# Mutating a minibinder against a Bizionia paragorgiae prophage protein

The target is a prophage protein from Bizionia paragorgiae.

Target sequence: MSNLNRKQALVPKMYCRFFGHQYQVSKQVTEFVYEYKCCKCKKEVTTNSKGGLTELTTQSREINAVLEHIHYRRQLKIKGAPIAE

Starting binder: SEEEEEEVLARIARIILAFLRSPDGDGEAVIREVEEIARKHRVSSIRYKIMISLFKDYVEDLKRAS

Folding the sequences together gives this model.
């Protein structure tokens, strides 16, 4: 039973266990892929294969970085340019 | 499994990244390699579909610029 009695006294992790996560977009990777961060416990998630959310692991960040990179290149129409990294 | 698919997708992402960093290679060959890996492991996630679509467009742009 989630409830409207919203005391700000709960520690962030316990708050999320009782009331669920409150995700905000932290990065738009592409038109359809986003990264999110819980504004209470700071857990990070991203778009999964079926449109839901999955944990933003190191491997998942790596995948998203490549997506973002191709998306960026296409938008700037910079062809063959080296990536400063 | 979703974990297994993510691992394959990360492998695909690394192959594409290598081409992006040194695009003097054969982009069409990279597309063929990536699609074969995806077919073999039955990768069908939305992130893969977007990635391969964007990459194909990028390779096409390079061909038209040359």
């Amino acid at each position: 039973m989630s409830n409207l009695n919203r005391k700000q006294a709960l520690v962030p992790k316990m708050y999320c266990r009782f009331f669920g996560h409150q995700y905000q977009v932290s990065k738009q990777v592409t038109e359809f892929v986003y990264e999110y961060k819980c504004c209470k416990c700071k857990k990070e998630v991203t778009t999964n294969s079926k449109g839901g959310l999955t944990e933003l692991t190191t491997q998942s960040r790596e995948i998203n970085a490549v997506l973002e990179h191709i998306h960026y290149r296409r938008q700037l129409k910079i062809k063959g340019a080296p990536i400063a990294e | 499994s979703e974990e297994e698919e993510e691992e394959v997708l990360a492998r695909i992402a690394r192959i594409i990244l290598a081409f992006l960093r040194s695009p003097d290679g054969d982009g069409e060959a990279v597309i063929r390699e990536v699609e074969e890996i995806a077919r073999k492991h039955r990768v069908s996630s939305i992130r893969y579909k977007i990635m391969i679509s964007l990459f194909k467009d990028y390779v096409e742009d390079l061909k038209r610029a040359s």

Every structure and every effect on binding described here is computed rather than measured.

## L62R

Problem: The starting binder is the first reference, the best design so far. What does L62R, in its helix 3, do?

Solution: It gives a poorer predicted binder. L62 has no lasting contact with the target, and the mutant cannot be placed reliably, so contacts do not explain the loss.

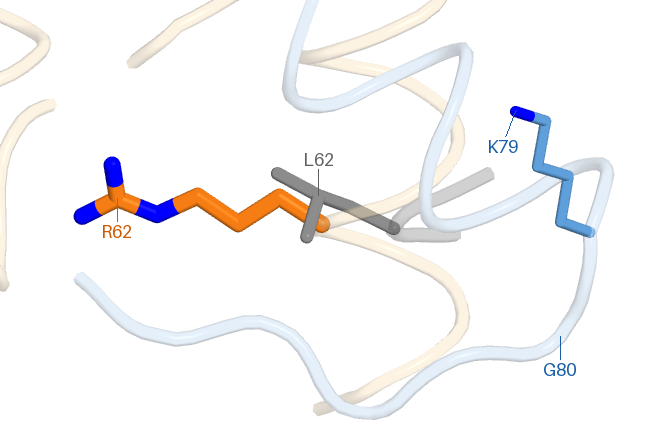
L62R near target K79 and G80, with the old side chain gray, the new one orange and target residues blue. Throughout, dashed lines are the polar contacts of just the one model drawn; the text goes by what most predictions agree on, which may be fewer bonds.

## Y58E

Problem: What happens with Y58E, also in helix 3?

Solution: This is a better predicted binder and becomes the reference. Y58 packs against and hydrogen-bonds to target R73. E58 keeps the packing and forms salt bridges with target R73, R74 and K77. A negative charge probably suits this basic patch better than a neutral ring.

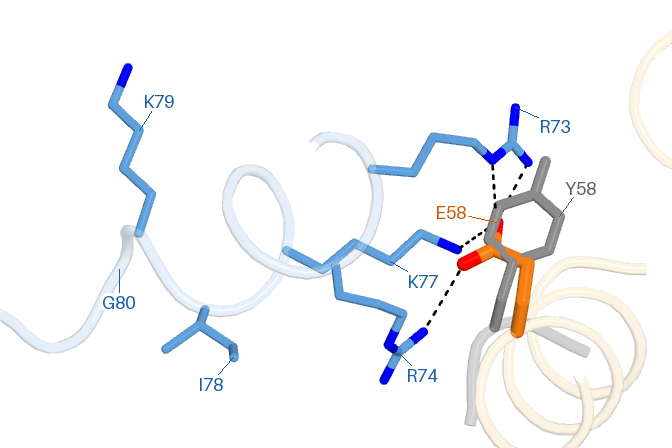
Y58E with target R73, R74 and K77.

## A13V/L20E/E58I

Problem: How does A13V/L20E/E58I, spanning helices 1 and 3, compare with the reference?

Solution: It is a much poorer predicted binder. V13 adds contact with target I63, and E20 trades packing on target I70 for polar bonds to H69 and R73. I58 lies against target I70 and R73 but cannot form salt bridges, a plausible cost that the new contacts fail to offset.

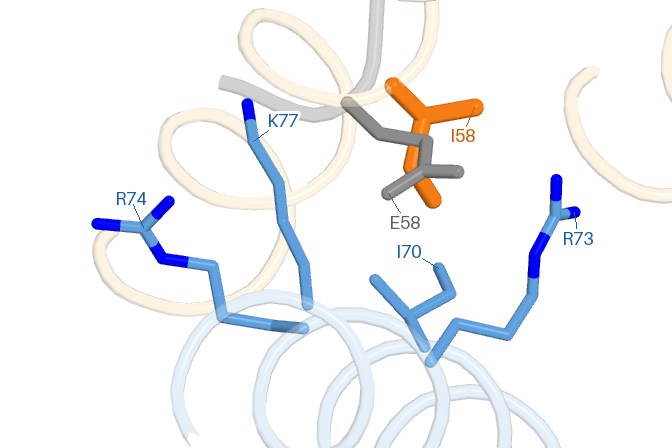
E58I with target I70, R73, R74 and K77.

## I46S/D57Q/E58Q

Problem: What comes of I46S/D57Q/E58Q, all in helix 3?

Solution: A far poorer predicted binder results, with no dependable binding geometry. In the reference, I46 rests on target N48 and S49, while D57 only grazes target R74. Neutralizing D57 and E58 may weaken attraction to the basic patch, though the smaller S46 could also matter.

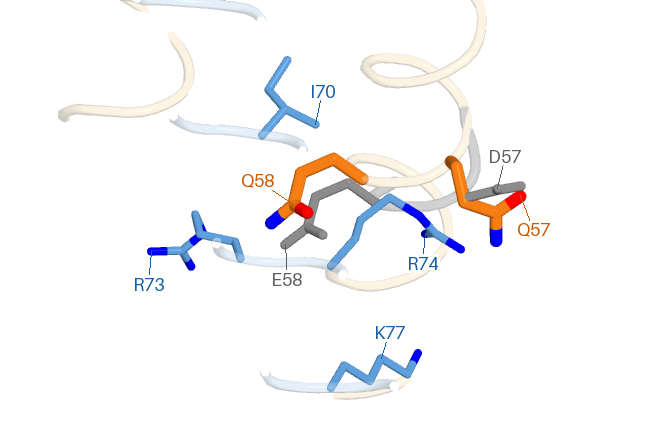
E58Q and D57Q with target R73, R74 and K77.

## L9A/A13M/E58W

Problem: How does the binder fare with L9A/A13M/E58W?

Solution: It becomes a much poorer predicted binder whose position is uncertain. L9A shortens a side chain touching target I63, A13M lengthens one facing target V66, and E58W replaces the salt-bridging acid with a bulky ring. Any of these could contribute.

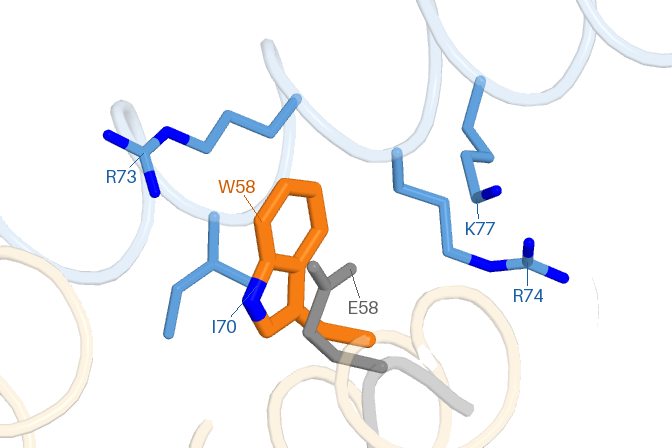
E58W with target R73, R74 and K77.

## E6F/R14K/I46M

Problem: What is the effect of E6F/R14K/I46M?

Solution: The design is a far poorer predicted binder, and no clear complex emerges. Phenylalanine cannot make the hydrogen bonds from E6 to target T57 and S60. The other mutations alter R14, which pairs with target E62, and I46, beside target N48 and S49. Their effects cannot be separated.

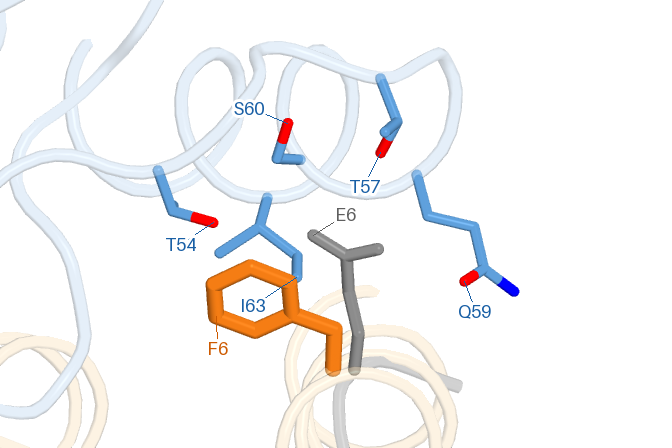
E6F with target T57, Q59 and S60.

## I16Y

Problem: What does I16Y, in helix 1, do on its own?

Solution: It makes a much poorer predicted binder, with no trustworthy placement. I16 only brushes target V66 and I70, so lost contacts explain little. A large ring may crowd the interface or disturb the binder's own packing.

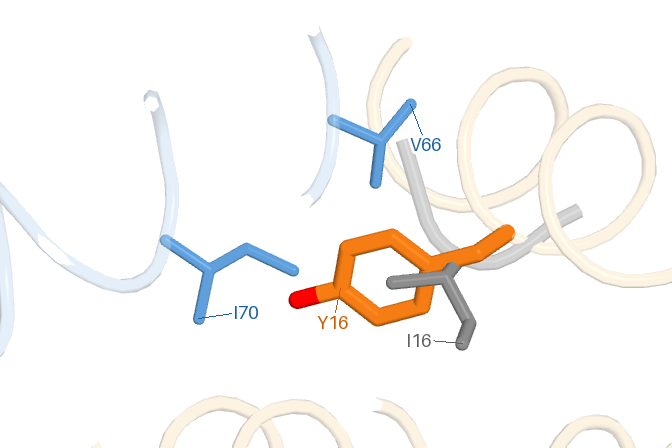
I16Y with target V66 and I70.

## L17F/M51L/F55Q

Problem: Where does L17F/M51L/F55Q stand against the reference?

Solution: It is a far poorer predicted binder, without a well-defined fit. In the reference, L17 touches target V66, M51 covers V66 and L67, and F55 just reaches I70. Changing side-chain shapes and adding a polar group may spoil the match to this hydrophobic strip.

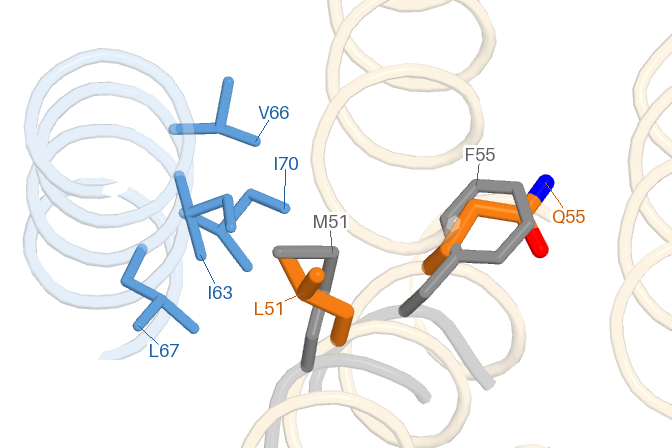
M51L and F55Q with target V66, L67 and I70.

## A10V/R47Y/E58Q

Problem: What follows from A10V/R47Y/E58Q?

Solution: The outcome is a much poorer predicted binder whose docking is unresolved. A10 sits against target I63. R47 runs along target V33, I63 and L67 and hydrogen-bonds to S60 and N64, an arrangement a rigid tyrosine is unlikely to copy. E58Q also removes a charge, so the cause remains open.

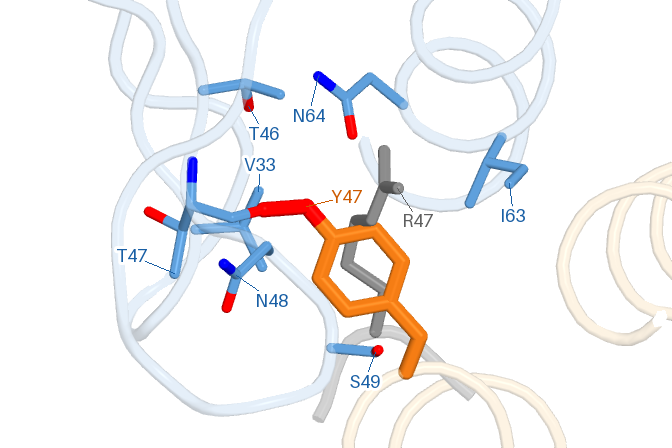
R47Y with target V33, I63 and N64.

## E3R/R47K/D57A

Problem: How does E3R/R47K/D57A change the prediction?

Solution: It yields a better predicted binder, the new reference. K47 gives up arginine's contacts with target S60 and I63, keeps V33, L67 and N64, and gains hydrogen bonds to T46 and the backbone of T47. A57 packs against target R74, which D57 only grazed. Position 3 has no persistent contact either way. The lysine's new bonds may help, but no mutation is tested alone.

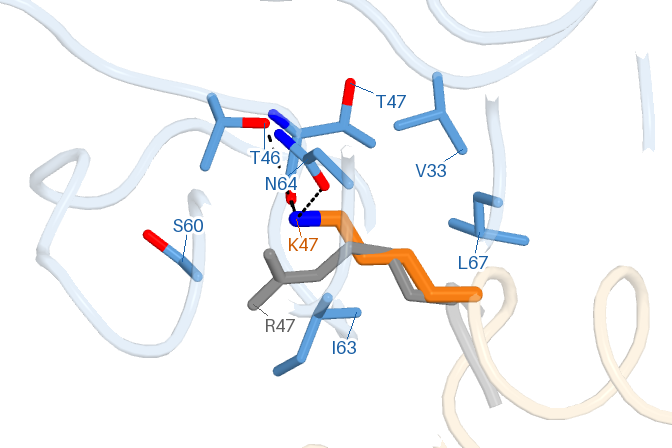
R47K with target V33, T46, T47, N64 and L67.

## E7F/R14K/I50S

Problem: What does E7F/R14K/I50S do to this reference?

Solution: It produces a far poorer predicted binder. K14 loses the salt bridge from R14 to target E62, and S50 scarcely reaches target F32 and L67, where I50 packs. Position 7 stays in marginal contact with target Q59. The lost charge pair and hydrophobic packing are the likelier causes.

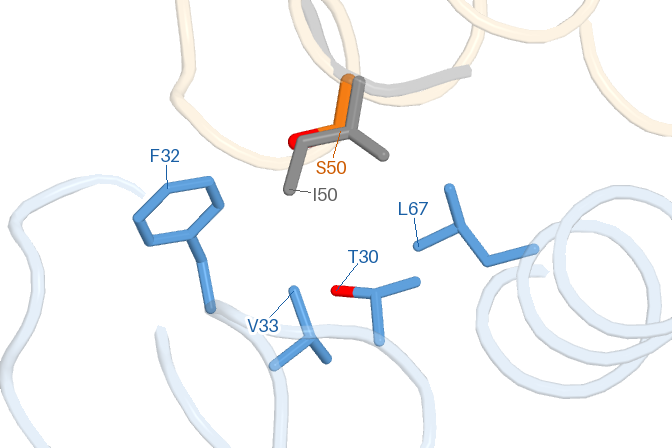
I50S with target F32 and L67.

## I46H/K47V/I50L

Problem: How does I46H/K47V/I50L, early in helix 3, perform?

Solution: This design is a much poorer predicted binder and finds no convincing orientation. Valine cannot supply the side-chain hydrogen bonds of K47. The other mutations replace I46 and I50, both touching target F32 in the reference, so altered packing may add to the loss.

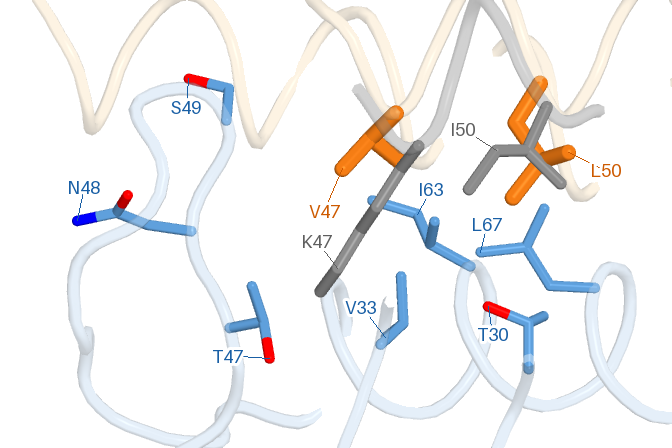
K47V and I50L with target V33, T47 and L67.

## E6Y/A13M/I50W

Problem: What is the result of E6Y/A13M/I50W?

Solution: It is a far poorer predicted binder, with an uncertain binding mode. Each side chain grows: position 6 by target Q59 and S60, position 13 against V66, and position 50 against F32 and L67. Crowding is a possible explanation.

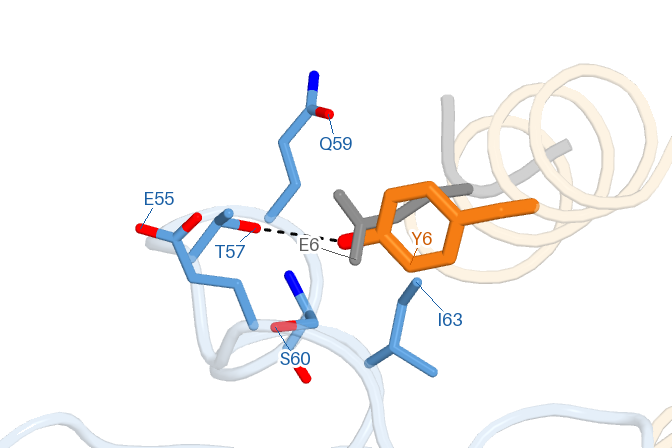
E6Y with target T57, Q59 and S60.

## I46N/K47I/A57M

Problem: How does the design with I46N/K47I/A57M turn out?

Solution: A much poorer predicted binder emerges, lacking a reliable placement. Like valine, isoleucine at 47 has no amine for target T46, T47 and N64. I46N also makes a residue facing target F32 polar, and A57M adds bulk beside target R74, so position 47 may not act alone.

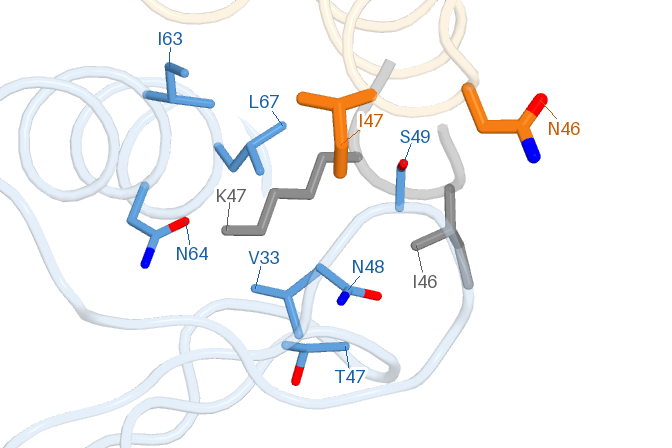
K47I and I46N with target V33, T47, N48 and N64.

## E6R

Problem: What does the charge reversal E6R, in helix 1, do?

Solution: It is about as good a predicted binder as the reference, which stays. R6 exchanges a hydrogen bond to target T57 for one to Q59, still packing on Q59 but leaving S60. This site seems to accept a long polar side chain of either charge.

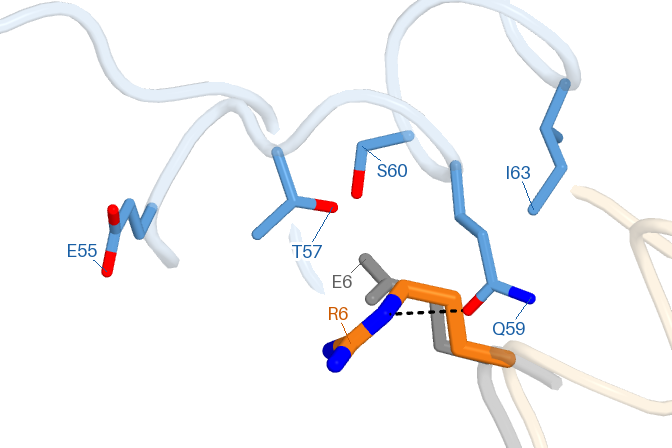
E6R with target T57, Q59 and S60.

## S45F/I46A/E58I

Problem: What happens with S45F/I46A/E58I, in helix 3 and the loop before it?

Solution: The binder becomes a far poorer predicted partner. F45 loosens the contact of S45 with target S49, and A46 touches S49 in place of F32. Binder I50 also loses target F32. I58 contacts target I70 but forfeits the salt bridges to R73, R74 and K77, again suggesting that the acid matters.

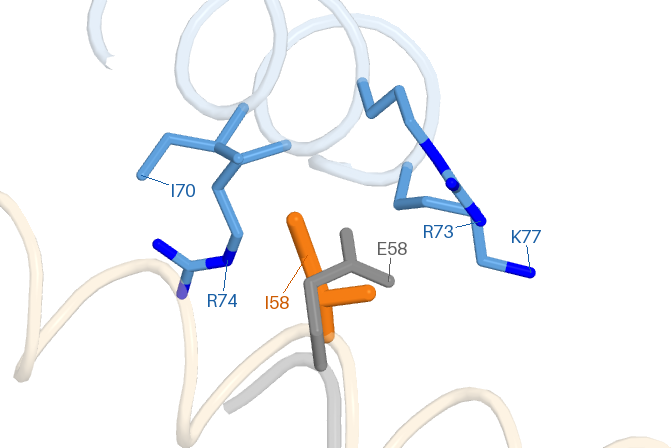
E58I with target I70, R73, R74 and K77.

## E7H/L54W/D61Y

Problem: How does E7H/L54W/D61Y compare?

Solution: It is a much poorer predicted binder, and its contacts cannot be assigned with confidence. E7 is peripheral, but L54 nestles among target I70, H71 and R74, where tryptophan may not fit. D61Y also removes the acid that pairs with target R74 and K77.

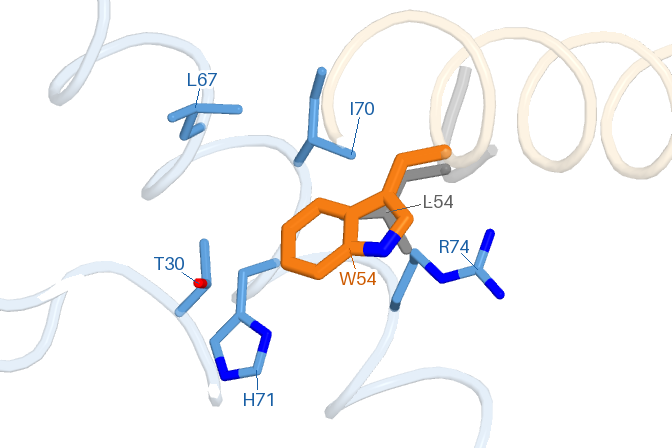
L54W with target I70, H71 and R74.

## E6R/A10L/L17R

Problem: What comes of E6R/A10L/L17R, all in helix 1?

Solution: This is a better predicted binder and replaces the reference. R6 again hydrogen-bonds to target Q59. L10 keeps alanine's contacts with target Q59 and I63 and extends to E62. R17 still packs on target V66 and adds a salt bridge to E62. Since E6R alone changes little, the gain probably involves A10L, L17R or both.

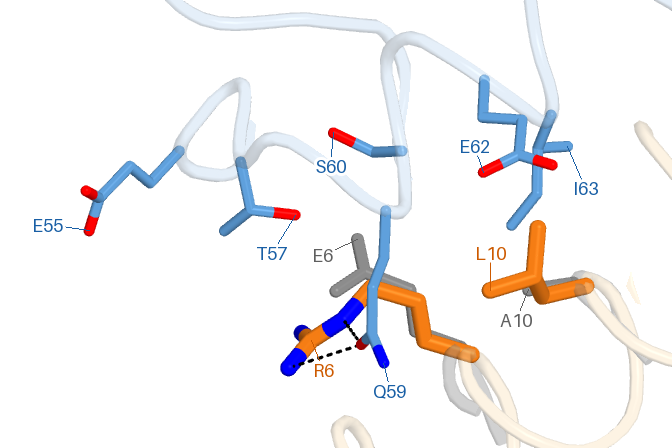
E6R and A10L with target Q59, E62 and I63.

## What the target wants from a binder

The best design carries E3R/E6R/A10L/L17R/R47K/D57A/Y58E and is a far better predicted binder than the start, with a confidently modelled interface.

Final binder: SEREEREVLLRIARIIRAFLRSPDGDGEAVIREVEEIARKHRVSSIKYKIMISLFKAEVEDLKRAS

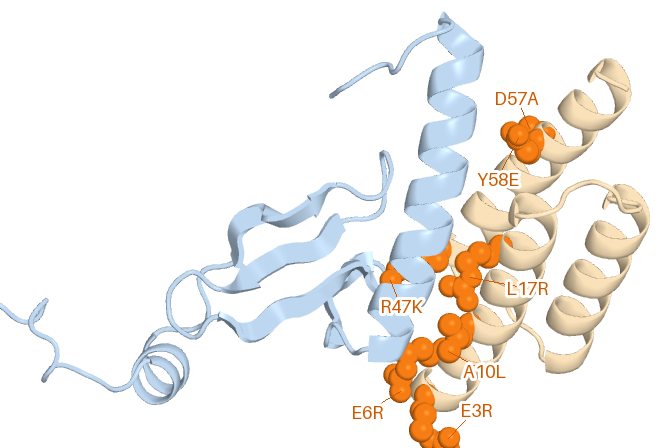
The final complex, with the target pale blue, the binder pale orange and side chains that differ from the start as orange spheres.

The predictions favor a hydrophobic center bordered by complementary charges. Binder L9, L10, A13, L20, I50, M51, L54 and F55 together cover target F32, I63, V66, L67 and I70. On one side, acidic binder E58 and D61 meet the target's basic patch of R73, R74 and K77; Y58E is the only gain traced to a single mutation. On another, binder R14 and R17 pair with target E62. Position 47 appears to need a long basic side chain that packs on target V33 and L67 while reaching polar groups, and position 6 accepts glutamate or arginine.

The predictions disfavor tyrosine at binder position 16 and arginine at 62. Designs that remove the acid at 58, put lysine at 14, place an uncharged residue at 47, replace I46 or I50, or add bulk at 13 or 54 also fare poorly, though these warnings come only from combined mutations.